# Tuning a minibinder against an acidic, partly hydrophobic site

Carboxylates like water, and a binder that covers them has to replace the hydrogen bonds it takes away. The site on this Pseudomonas DUF2513 domain-containing protein mixes aspartates and glutamates with methionines and tyrosines, so polar and greasy surfaces must be matched side by side.

Target sequence: MQRSETVAKTILELIIKHDGDGTGVFRSDLYSFAERELPRSLVQGDMAATVDYHLYLLEDAGFVNMVMGETEAEDESEDEDAMDSDYFMLTWAGHDYLDNK

Starting 90-residue minibinder: VSKADLKGLSSEEKRKALYKVLRKHKGKKEARFILYRALPLIAQGADNIVEILRQIAKDYEENPEKYIRKYGVEADIGEEELEEIIKEIQ

All structures and binding changes here are computed by a structure prediction model, not measured. Each mutant is made from the current lead, initially the starting design, and compared with it. Mutations are always in the binder.

## Helix 2 and the target's methionines and tyrosines

In silico, arginine 32 to tryptophan should sharply lower affinity. Arg32 forms a salt bridge with target Asp86 and hydrogen bonds to the backbone of target Gly69 and Ala82. Tryptophan loses these and lies against target Arg27, Tyr56 and Met66 in a shifted pose. Its ring apparently cannot replace that polar network.

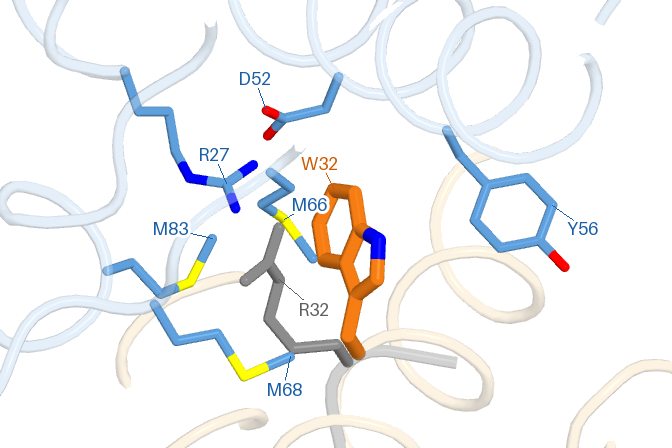
Arginine 32 to tryptophan near target Arg27, Tyr56 and Met66, with the old binder laid onto the new pose (old side chain gray, new orange, target residues blue). In every panel, a dashed line is a polar contact in that particular model; the text goes by what most predictions agree on, which may be fewer bonds.

Leucine 39 to tyrosine versus the current lead is a predicted tie. The ring keeps leucine's contacts with target Asp52 and Met83 and adds Tyr56, which binder Tyr36 stops touching. The gain and loss may cancel.

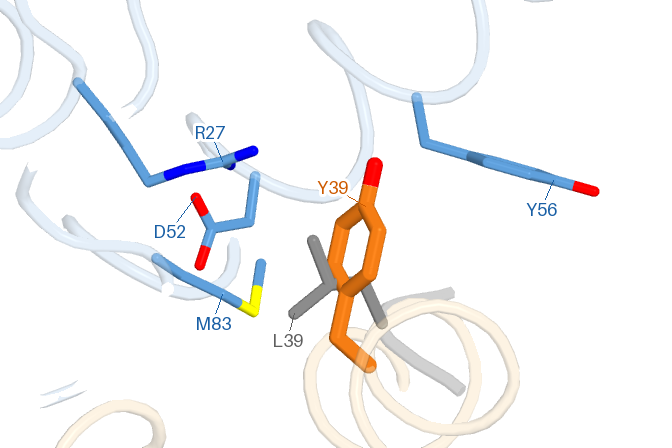
Leucine 39 to tyrosine, with target Asp52, Tyr56 and Met83.

Alanine 4 to serine with tyrosine 36 to leucine seems, in the model, to leave affinity intact. Loop position 4 makes no lasting target contact either way. Tyr36 rests on target Tyr56, Met66 and Met83, whereas leucine meets Tyr53, Tyr56 and Leu57. The pose differs, so this does not show that leucine fits the original site.

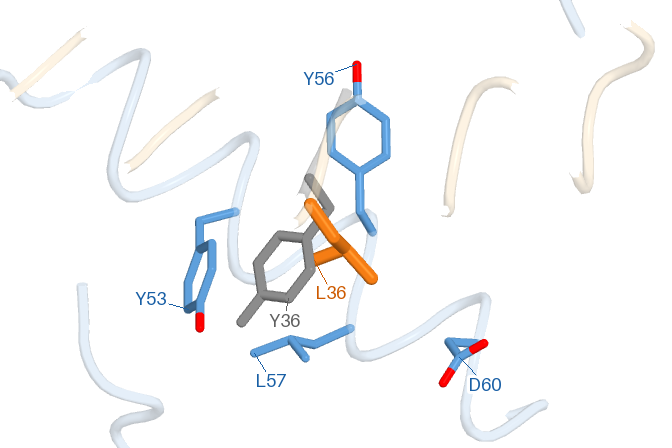
Tyrosine 36 to leucine near target Tyr53, Tyr56 and Leu57, with the old binder laid onto the new pose.

What tyrosine 36 to asparagine and proline 40 to asparagine do together is reduce predicted binding. Position 36 loses target Tyr56, and position 40 loses target Tyr53. Small amides probably cover this aromatic surface poorly, though the pairing obscures each one's share.

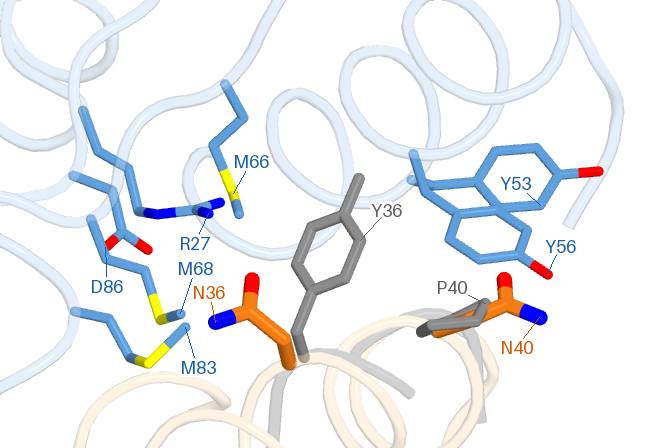
Tyrosine 36 and proline 40 to asparagine, with target Tyr53, Tyr56, Met66 and Met83.

According to the structural model, leucine 35 to methionine with alanine 43 to leucine greatly decreases binding. Met35 only grazes target Met83, which Leu35 rests against. Leu43 adds target Asp52 to alanine's partners, Ala49 and Tyr53, putting hydrocarbon beside a carboxylate. Either mutation could be responsible.

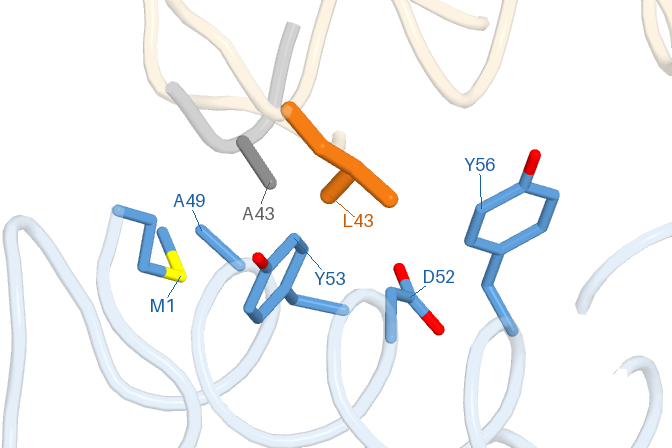
Alanine 43 to leucine, with target Ala49, Asp52 and Tyr53.

## Both helices and the target's acidic residues

The mutant combining lysine 16 to isoleucine and glutamine 44 to glutamate is predicted to bind less tightly than the current lead. In helix 1, Ile16 still touches the target's acidic loop but loses lysine's hydrogen bond to the Asp79 backbone. In helix 2, Glu44 loses glutamine's hydrogen bond to target Tyr53. Both mutations also make the binder more negative, which may suit this acidic target poorly.

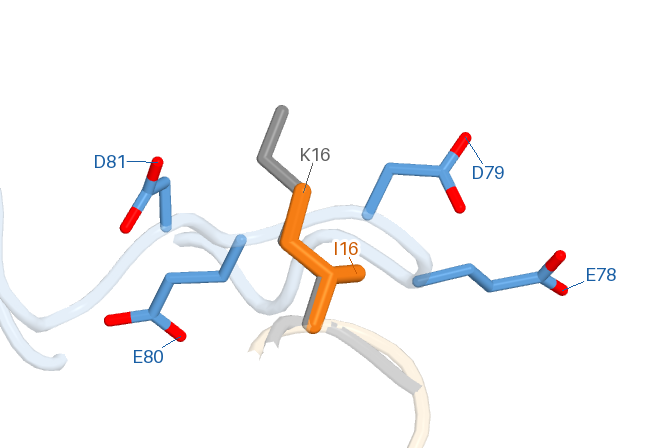
Lysine 16 to isoleucine, with target Asp79 and Asp81.

In silico, leucine 35 to phenylalanine should lower affinity substantially. Both side chains touch target Met83, while distant binder Ser11 loses a hydrogen bond to target Asp46. The contacts explain little, but the rigid ring may be too bulky here.

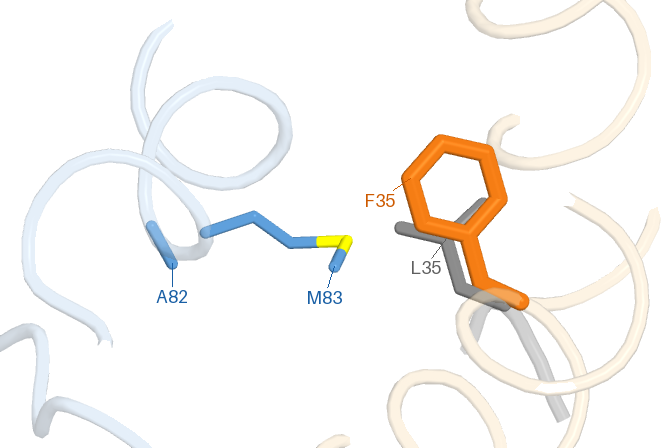
Leucine 35 to phenylalanine, with target Ala82 and Met83.

Lysine 16 to leucine comes out level with the current lead in modelled binding. Leucine gives up the contacts with target Asp79 and Asp81, so these look dispensable. That casts suspicion on Glu44 in the earlier pair, although leucine is an imperfect stand-in for isoleucine.

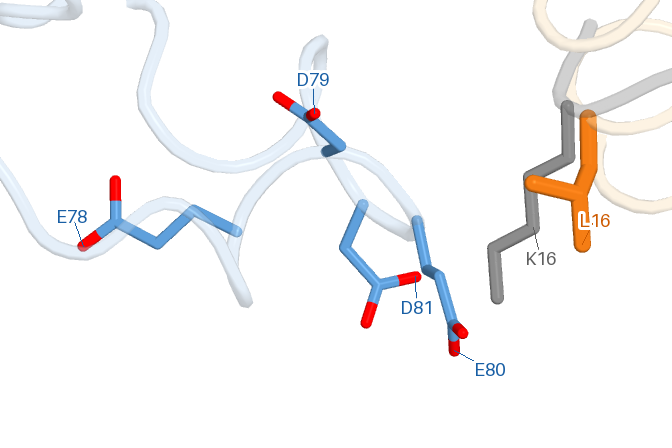
Lysine 16 to leucine, with target Asp79 and Asp81.

Serine 11 to aspartate with arginine 32 to tyrosine seems to diminish predicted affinity severely. Asp11, in helix 1, loses serine's hydrogen bonds to target Asp46 and Ala49 and brings negative charge near Asp46. Tyr32 hydrogen bonds to target Asp86 but lacks arginine's charge and its bonds to the target backbone. Both mutations are plausible causes.

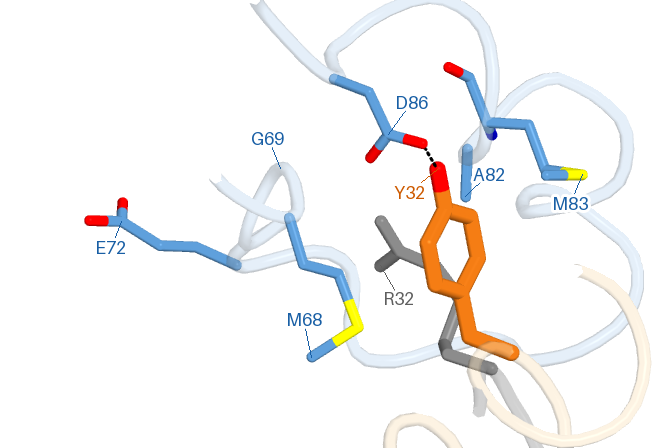
Arginine 32 to tyrosine, with target Met68, Ala82, Met83 and Asp86.

What alanine 43 to phenylalanine does, basically, is cut predicted binding steeply. The ring trades target Ala49 for Asp52 while keeping Tyr53. The pose shifts, and binder Ser11 loses its hold on target Asp46. As the Leu43 mutant hinted, this spot probably has little spare room.

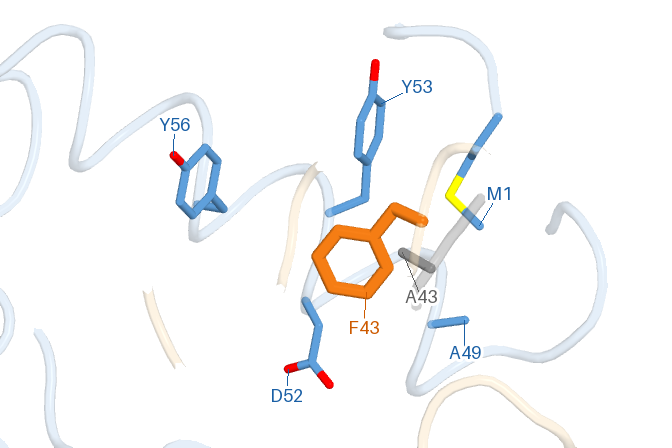
Alanine 43 to phenylalanine, with target Ala49, Asp52 and Tyr53.

According to the model, glutamate 12 to lysine leaves binding unaffected. Glu12, in helix 1, sits near the like charges of target Asp81 and Asp84. Lysine forms a salt bridge with Asp84 and keeps the contacts with target Tyr31 and Ala48. Water may screen these charges enough that the new pairing earns little.

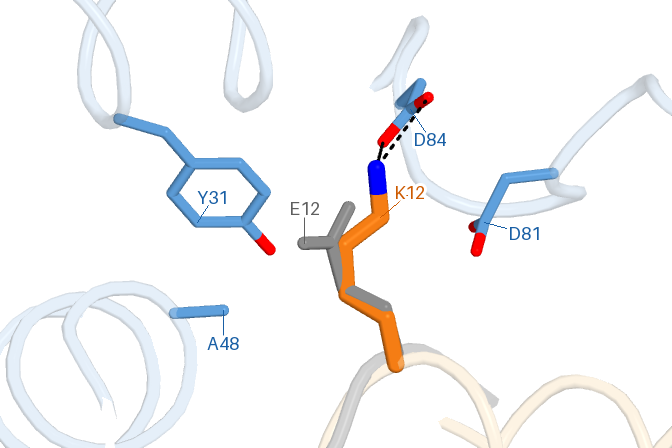
Glutamate 12 to lysine, with target Tyr31, Ala48, Asp81 and Asp84.

With tyrosine 19 to leucine and arginine 32 to glutamate, the modelled complex binds far less tightly than the current lead. No reliable pose emerges, so the new contacts are unknown. Tyr19 normally touches target Ala82, and Glu32 would put negative charge where arginine pairs with target Asp86. Repulsion is plausible, but neither mutation is isolated.

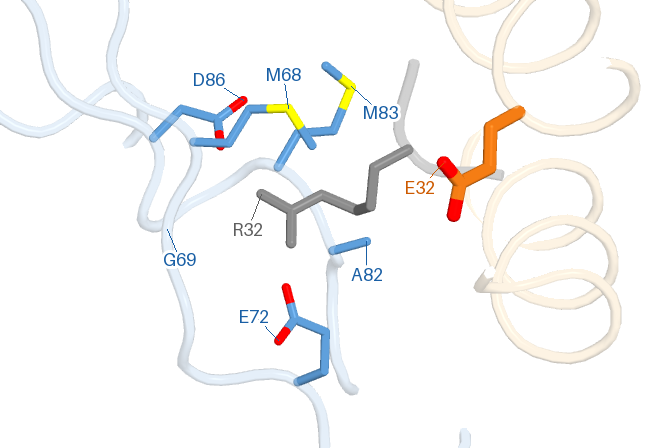
Arginine 32 to glutamate, laid onto the earlier design's pose, with target Gly69, Ala82 and Asp86.

## The N-terminal part of helix 2

In silico, phenylalanine 33 to isoleucine should raise affinity, and this mutant becomes the current lead. Both residues touch target Met68, so the contacts do not explain the gain. A compact, branched side chain may simply fit the methionine better.

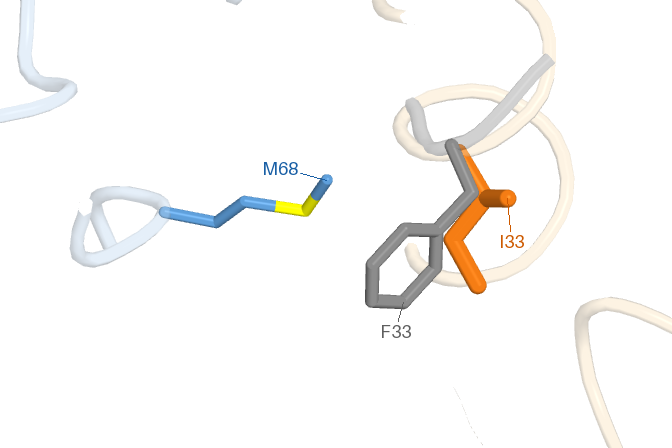
Phenylalanine 33 to isoleucine, with target Met68.

Lysine 28 to glutamine with leucine 35 to glycine, versus the current lead, gives the predicted advantage to the mutant, and both mutations carry forward. Lys28 touches target Thr71 and Glu76 and hydrogen bonds to the Glu72 backbone. Gln28 instead hydrogen bonds to target Thr71 and Asp79 and touches Ala82, while Gly35 hardly reaches target Met83. Binder Tyr19 also gains a hydrogen bond to target Asp79. Removing bulk may let the acidic loop settle, consistent with the Met35 and Phe35 mutants, but neither mutation can take sole credit.

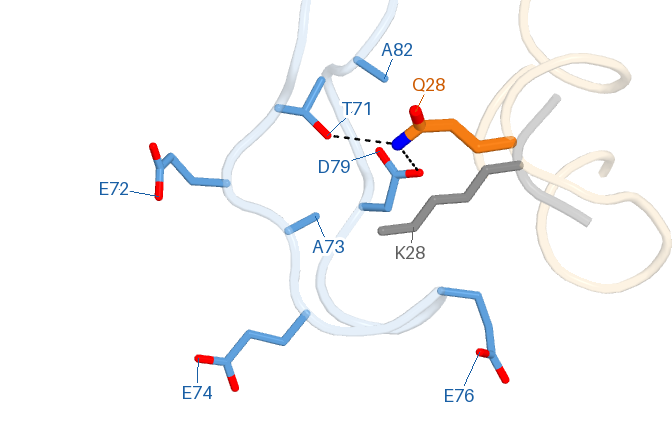
Lysine 28 to glutamine, with target Thr71, Glu72, Glu76, Asp79 and Ala82.

## Contacts around target Asp46 and Tyr56

Serine 11 to tryptophan seems to diminish modelled affinity drastically. Tryptophan keeps target Ala48 and Ala49 and hydrogen bonds to Asp52, but the bond from its backbone to target Asp46 is gone. The Asp11 mutant also loses that bond, suggesting that a small, neutral residue helps preserve it.

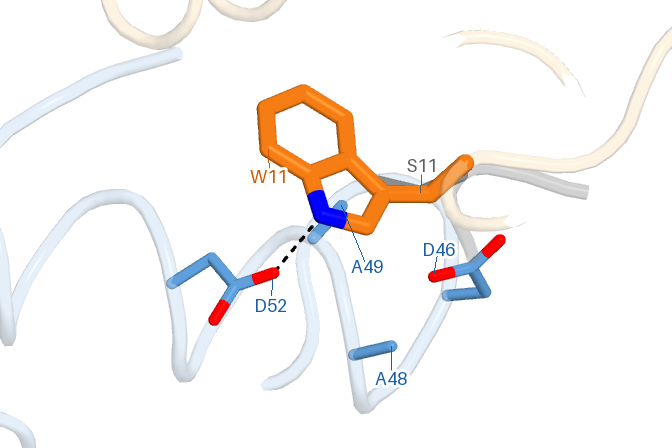
Serine 11 to tryptophan, with target Asp46, Ala48, Ala49 and Asp52.

What tyrosine 36 to asparagine does on its own is reduce predicted binding. In the current lead, Tyr36 rests on target Tyr56 and Met66 and hydrogen bonds to Glu59. Asparagine keeps Met66 and bonds to target Arg27 and Asp86, but loses Tyr56 and Glu59. The new hydrogen bonds apparently cannot replace the hydrophobic coverage.

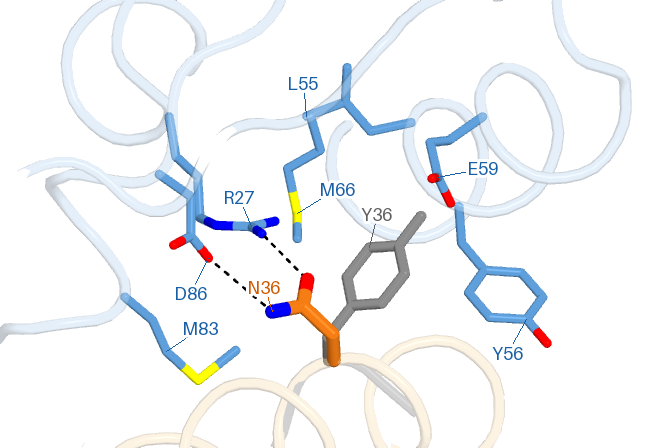
Tyrosine 36 to asparagine, with target Arg27, Tyr56, Glu59, Met66 and Asp86.

## The assembled interface

The best design carries lysine 28 to glutamine, phenylalanine 33 to isoleucine and leucine 35 to glycine. It is predicted to bind far better than the starting design, with a confidently modelled interface.

Final sequence: VSKADLKGLSSEEKRKALYKVLRKHKGQKEARIIGYRALPLIAQGADNIVEILRQIAKDYEENPEKYIRKYGVEADIGEEELEEIIKEIQ

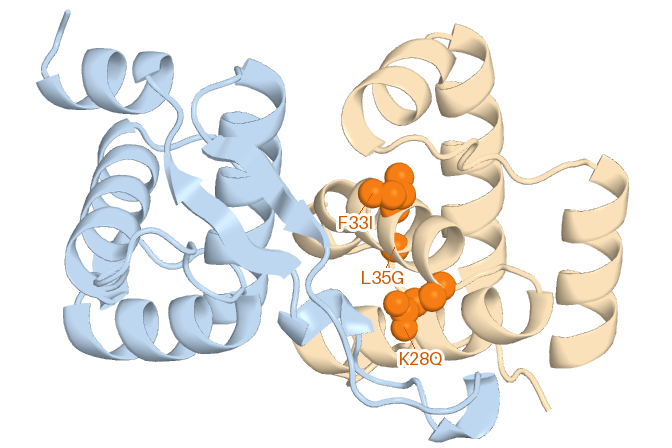
The final complex, with the target pale blue, the binder pale orange and side chains that differ from the start as orange spheres.

For this target, the predictions favor arginine at binder position 32, pairing with target Asp86 and bonding to the nearby backbone. They favor a large, mostly hydrophobic residue at 36 against target Tyr56, and isoleucine over phenylalanine at 33 beside target Met68. Small residues suit 11 and 43, and glutamine at 28 with glycine at 35 works as a pair along the acidic loop.

The substitutions tried at 12 and 39, and leucine at 16, are tolerated without predicted gain. The predictions argue against aromatic bulk at 11, 35 or 43, asparagine at 36, and replacing Arg32. Added acidic residues also look risky, though each is tested only alongside another mutation.